# Shaping a minibinder against a Prauserella repeat protein

How does a small protein grip a surface that offers little to hold? The target is a putative repeat protein of the TIGR04042 family from Prauserella, possibly just one domain of it. Its site is a helical strip of glycine, alanine and valine, with aromatic residues and an arginine at one end and aspartates at the other. A binder must cover the shallow, nonpolar middle while accommodating opposite charges on either side.

Target sequence: MPEVYFHVRWPDGVSRRFYSPSTVIEEHLRTGGRYRIGDFLERTRAALVVASERVAAVHGFPCGRAAATVVALDDLATDLPADAAVLVERFDR

Starting binder, 63 residues: DNSSEEIKRRLKAILGEMQRETVRISRKALRSTSSKRVKRLIRRIFIIIMEFLGDLFDIVENQ

Computed backbone of the complex, before any changes:
Amino acid sequence: MPEVYFHVRWPDGVSRRFYSPSTVIEEHLRTGGRYRIGDFLERTRAALVVASERVAAVHGFPCGRAAATVVALDDLATDLPADAAVLVERFDR
Amino acid sequence: DNSSEEIKRRLKAILGEMQRETVRISRKALRSTSSKRVKRLIRRIFIIIMEFLGDLFDIVENQ
Repeated sequence: MPEVYFHVRWPDGVSRRFYSPSTVIEEHLRTGGRYRIGDFLERTRAALVVASERVAAVHGFPCGRAAATVVALDDLATDLPADAAVLVERFDR
Repeated sequence: DNSSEEIKRRLKAILGEMQRETVRISRKALRSTSSKRVKRLIRRIFIIIMEFLGDLFDIVENQ
């Protein structure tokens, strides 16, 4: 499956680009979807775990870039209140 | 060319080992501090290293 990038508008109005090693992320997030931060993190973690497991099956170790995406999302979410929401703007390849 | 494929296999094994060690060391470093500022720095370093290893892996795959 091809890698994909997803663009997310954070509550501060800044749009950020994140990497996924596969299009599985598009099964968990919708273009134009608005998600509370906790729900967003659950969805993205679920998708990136699946994607990383597929990479590991092919190459013998998990996807390092997928691990970096998870950490980046967690870092950016650290100071957000529980009711904060993000907007999924688009996917590109 | 069998030597080219052997080199590729060896490089991928090294990259996998580096990835595993980066995870192990980062976990240890995060457990060794209670400072939010230091934890943020450790996470930023982790992101940089894992993205670098991913770029190298892509280069090796395309040889």

The binder's second helix lies along the strip. Its R43, F46, I47 and M50 cover the target's G64, A67, A68, V71 and A72. Binder D55 and D58 pair with target R65, and binder R40 with target D75 and D79. Binder F57 and E61 meet the target's H59 and F61 region, while Q19, on the first helix, hydrogen-bonds to the target's backbone.

All structures and binding outcomes here are predictions from a model, not measurements. Each step makes substitutions in the baseline, the best design so far, and is compared with it.

## E51L

What happens when a second-helix glutamate becomes leucine? The modelled interface improves, and E51L enters the baseline. The glutamate only grazes target R65 and A68, whereas leucine packs against A68, probably a better match for alanine's methyl group. Elsewhere, binder K36 gains a salt bridge to target D79, and binder D58 is no longer close to the like charge of target E3.

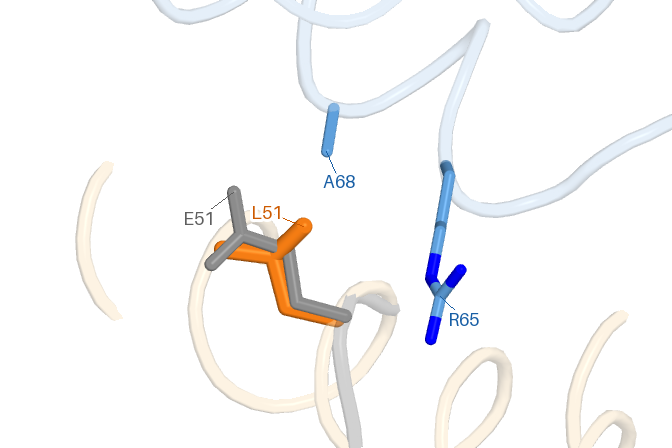
E51L beside target R65 and A68, with the old side chain gray, the new one orange and target residues blue. Dashes in these pictures mark polar contacts in a single prediction; only those that persist from model to model count as bonds in the text.

## K36D and E61V

How does the design respond to changes at both ends of the second helix? Predicted binding is much weaker, and the model finds no reliable placement for the binder. K36D turns the partner of target D79 into a like charge, while E61V alters only a marginal contact with target H59. Repulsion is a plausible cause, but the two effects cannot be separated.

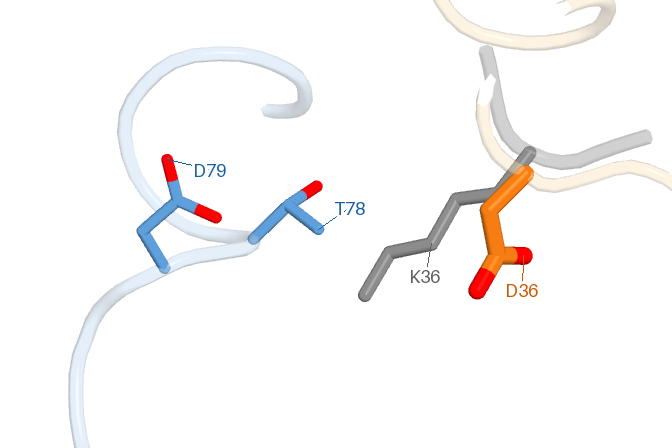
K36D with target T78 and D79.

## R40H and E61H

Can histidine serve at these two positions? The pair is computed to be strongly unfavorable, leaving the binding geometry uncertain. Binder R40 bridges target D75 and D79, a job that the shorter, mostly neutral histidine is unlikely to do. Binder E61 only brushes target H59, but its replacement may also contribute.

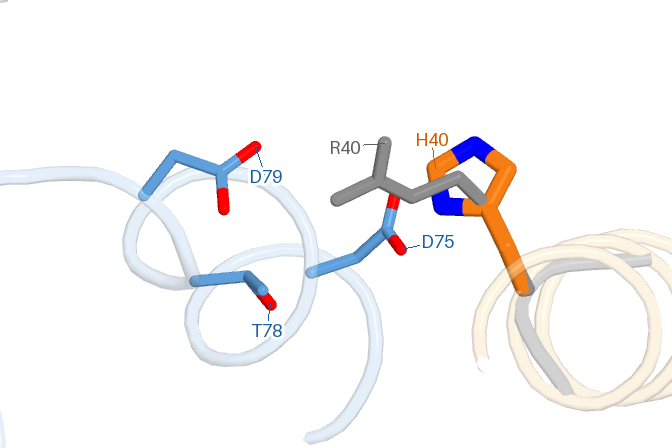
R40H, laid onto the earlier design's pose, with target D75, T78 and D79.

## R44L, L51V and D58N

What comes of removing two charges and shortening a leucine? The modelled interface deteriorates sharply, with no dependable arrangement remaining. In the baseline, binder R44 lightly touches target D75, L51 rests on target A68, and D58 pairs with target R65. Valine has less reach and asparagine cannot form a salt bridge, so there are several possible causes.

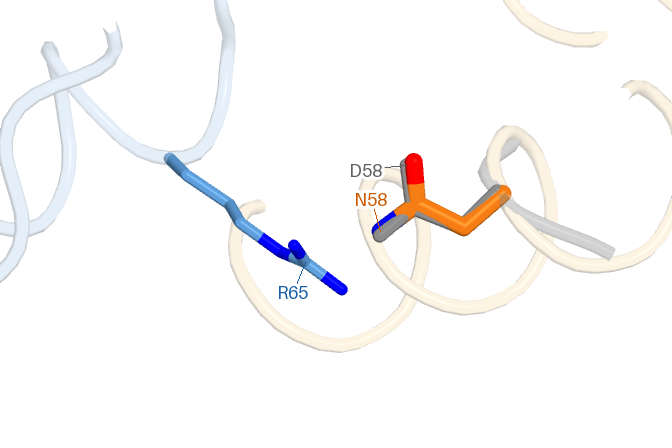
D58N, laid onto the earlier design's pose, with target R65.

## R44I

What does a lone substitution at position 44 do? Predicted binding is far weaker, and the binder's placement becomes uncertain. The arginine's faint contact with target D75 hardly explains so large an effect. A branched, nonpolar side chain may sit poorly beside this acidic patch.

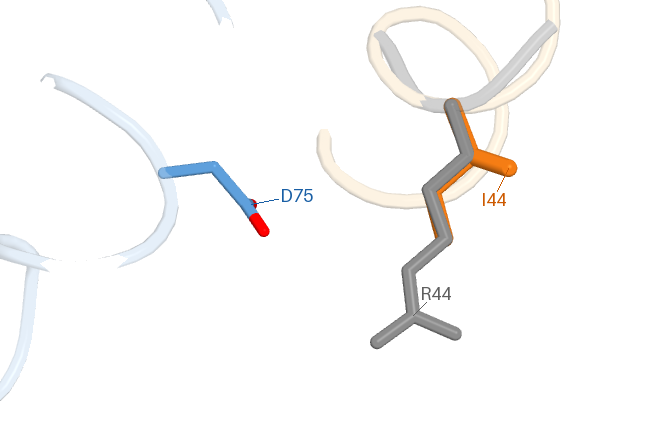
R44I next to target D75.

## R43K and F57I

How do lysine for arginine and isoleucine for phenylalanine fare together? The combination is computed to be favorable, and both join the baseline. Binder K43 keeps the arginine's packing on target V71. Binder I57 still packs on target F61 but gives up H59, so an aromatic ring appears dispensable here. The contacts do not reveal which substitution brings the gain.

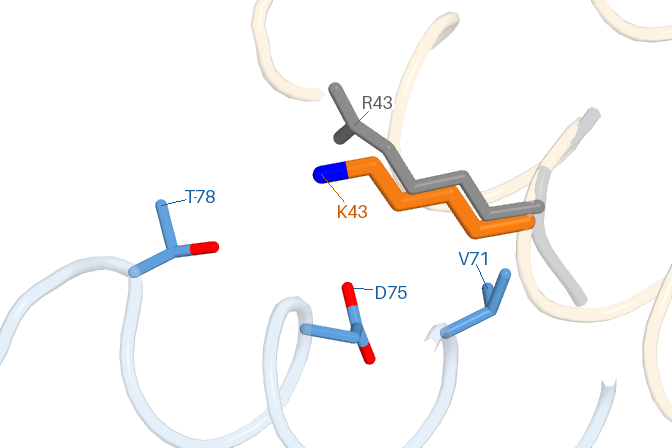
R43K with target V71, D75 and T78.

## F46I and M50E

What if two central residues change, one to isoleucine and one to glutamate? The modelled interface deteriorates badly, and no convincing complex emerges. Binder F46 covers target A67 and V71, and M50 lies over target G64. Isoleucine offers less surface, and glutamate would bring a charge where glycine has no side chain to pair with it. Either could be responsible.

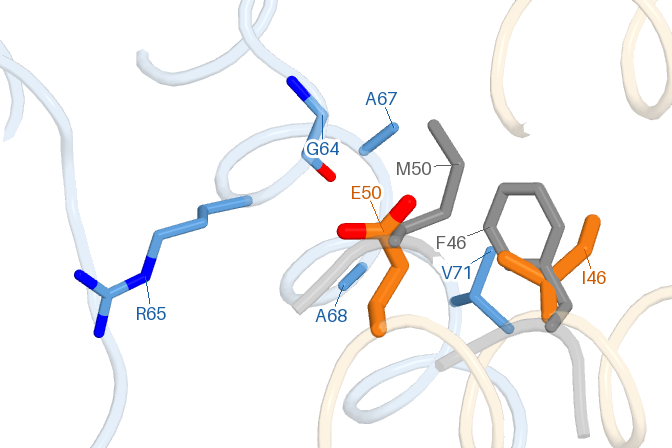
M50E and F46I facing target G64, R65, A67, A68 and V71.

## G54S

What does adding a small side chain at position 54 do? Predicted binding is stronger, so G54S is carried forward. Glycine hydrogen-bonds to target R65 through its own backbone, while serine bonds to the backbone of R65 and also packs against that residue. The closer fit seems to outweigh the loss of binder Q19's hydrogen bonds to the backbone of target P62 and G64.

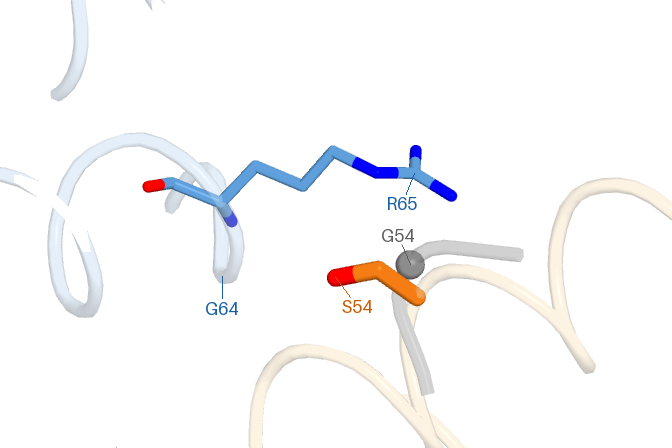
G54S beside target G64 and R65.

## S26R

How does an arginine on the first helix affect the design? It is computed to be unfavorable, and serine stays. Binder S26 has no consistent contact with the target, and arginine just reaches target V71. Bringing a charge toward that nonpolar surface may cost more than the touch returns.

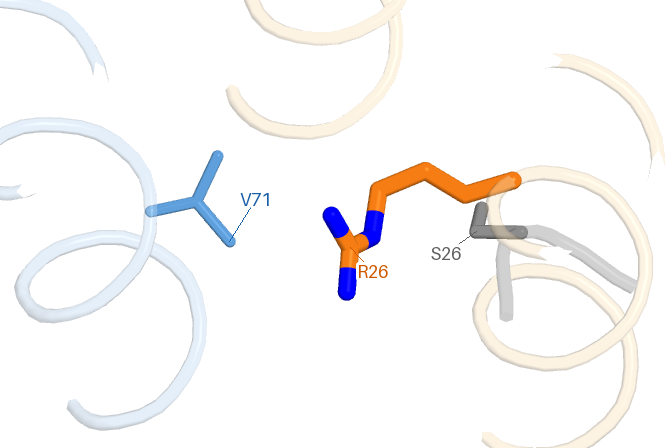
S26R near target V71.

## G16L, R40Y and K43L

What follows when three positions become more hydrophobic? Predicted binding is much weaker, with no trustworthy pose. Binder G16 only skims target F61, but the other two are well connected. R40 forms salt bridges with target D75 and D79 and a hydrogen bond to the D75 backbone. In this baseline, K43 pairs with target D74 and packs on V71 and D75. Losing both positive charges is the likeliest explanation, though no substitution is isolated.

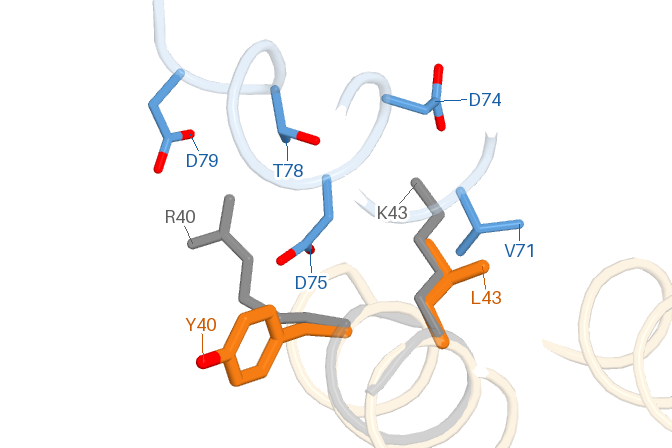
R40Y and K43L, laid onto the earlier design's pose, with target V71, D74, D75, T78 and D79.

## F46H

Can one aromatic ring stand in for another? Here the modelled interface deteriorates severely, and the binder has no well-defined position. Phenylalanine packs on target A67 and V71, neither of whose side chains can hydrogen-bond to the smaller, polar histidine. This single change suggests that the spot needs a broad hydrophobic surface.

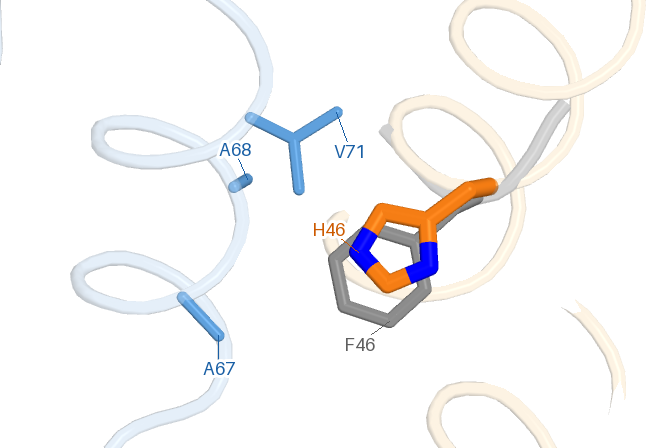
F46H opposite target A67, A68 and V71.

## R20Q, K28E and R44Q

What is the effect of removing three positive charges and adding a negative one? The modelled interface improves, and all three substitutions enter the baseline. Binder position 20 trades a hydrogen bond to the backbone of target G60 for light contact with G60, F61 and P62. Position 28 stays off the interface, and Q44 grazes target D75 as arginine does.

These contacts do not explain the gain. Still, position 44 can evidently do without a charge, so the earlier result with isoleucine may reflect its greasiness or branching.

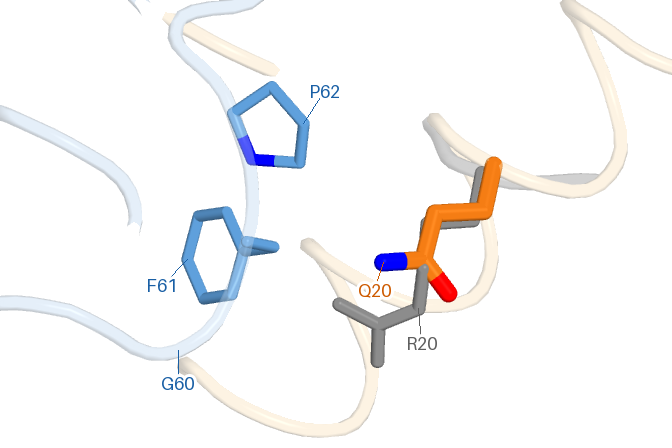
R20Q with target G60, F61 and P62.

## D1N, R9E and I14R

Does rearranging charge near the binder's N-terminus matter? Predicted binding is essentially unchanged, and the baseline stands. None of these positions, in the opening loop and first helix, makes steady contact with the target before or after.

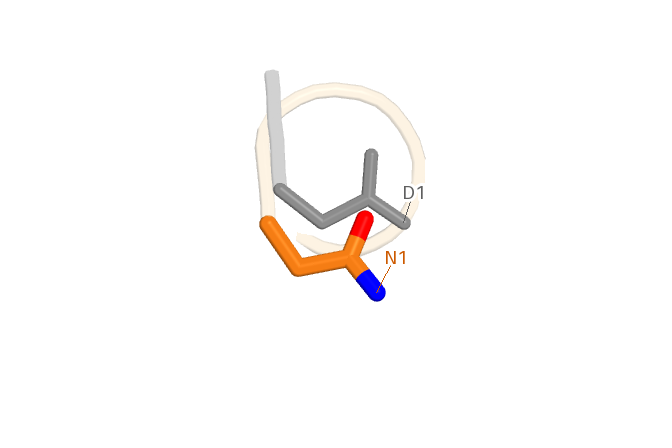
D1N, with no target residue near enough to be drawn.

## D1N, S26R and S32K

How does S26R behave alongside two other substitutions? The set is computed to be unfavorable and is dropped. Binder positions 1 and 32 stay clear of the target, while R26 again brushes target V71. Since S26R is also unfavorable alone, it is the likeliest cause.

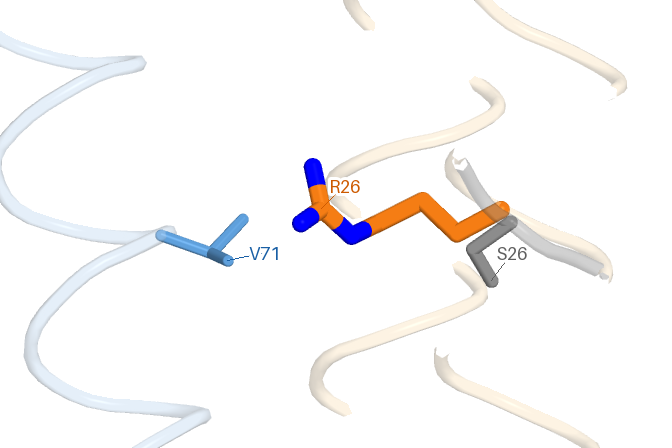
S26R and target V71.

## V38I

What does one extra carbon at position 38 change? The modelled interface is about the same, so valine is kept. Although this position is on the binder's second helix, neither side chain has a lasting contact with the target.

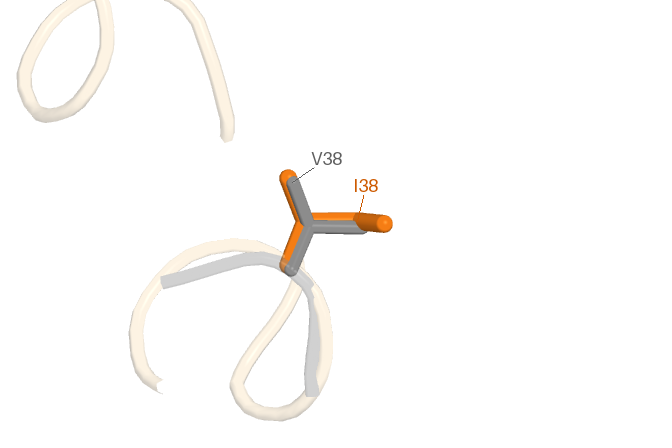
V38I, with no target residue close enough to show.

## E6R and S26R

What happens with two added arginines on the first helix? Predicted binding is weaker, and neither is retained. Binder position 6 remains away from the target, while R26 now packs against target V71. An added contact need not be a useful one.

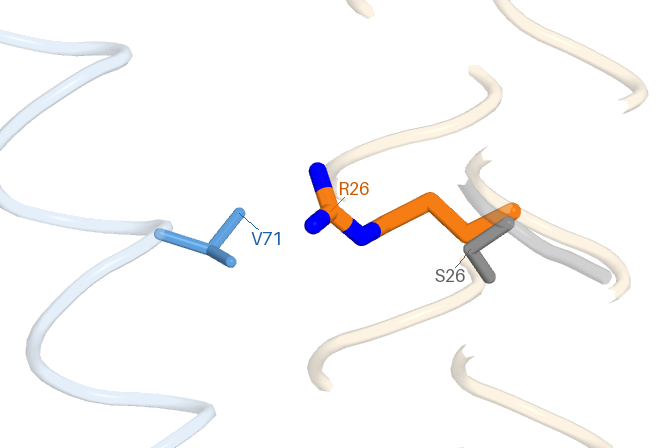
S26R alongside target V71.

## S54N

Can another polar side chain take serine's place? S54N is computed to be strongly unfavorable. Asparagine still packs on target R65 but loses the hydrogen bond to its backbone. Binder D55 and D58 also lose their salt bridges to R65, and M50 loses its packing on target G64. The larger side chain probably disrupts a tight junction that accommodates glycine or serine.

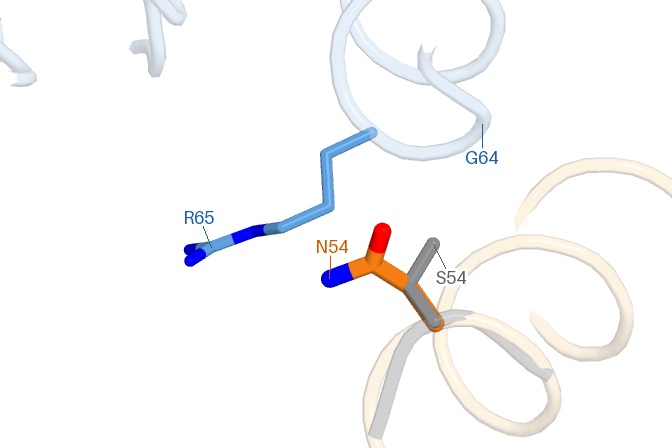
S54N with target G64 and R65.

## S26R

How does S26R fare alone in the current baseline? The modelled interface deteriorates, and serine is retained. Arginine packs on target V71, where serine makes no steady contact. It may crowd binder K43, F46 and I47, which already cover that valine, though the contacts do not establish this.

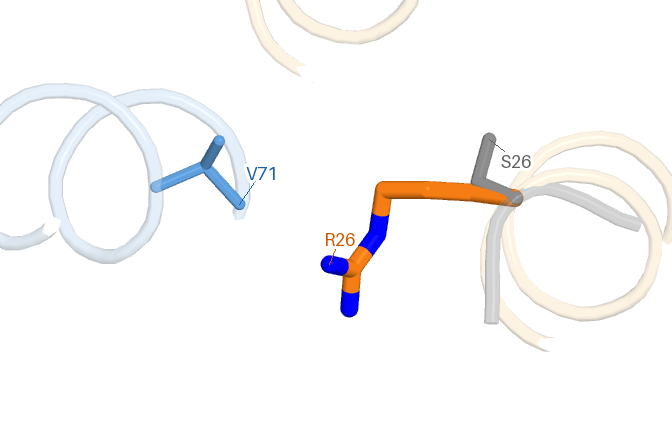
S26R shown with target V71.

## The resulting design

The best design carries R20Q, K28E, R43K, R44Q, E51L, G54S and F57I. Its predicted binding is much stronger than the starting binder's, and its interface is modelled with confidence.

Final sequence: DNSSEEIKRRLKAILGEMQQETVRISREALRSTSSKRVKRLIKQIFIIIMLFLSDLIDIVENQ

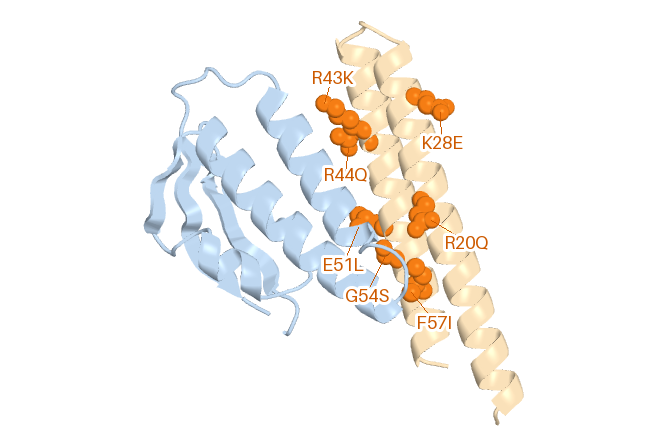
The whole final complex, with the target pale blue, the binder pale orange and side chains that differ from the start as orange spheres.

## What this target wants

The predictions favor a helix with a hydrophobic middle and complementary charges at each end. In the middle, binder F46 covers target A67 and V71, I47 covers A68, V71 and A72, M50 lies over G64, and L51 packs on R65 and A68. Single substitutions support phenylalanine over histidine at 46 and leucine over glutamate at 51.

At the acidic end, the favored design has long, positive side chains, with binder R40 pairing with target D75 and K43 with target D74. At the other end, binder D55 and D58 pair with target R65, a small serine at 54 bonds to that arginine's backbone, and I57 packs on target F61. Support for these charges comes from contacts and combined substitutions, so their individual worth is less certain.

The predictions argue against a polar ring at binder position 46, asparagine's extra bulk at 54, isoleucine at 44 and arginine at 26. More tentatively, they discourage an acid at 36 or 50 and the removal of charges that face the target's aspartates or R65.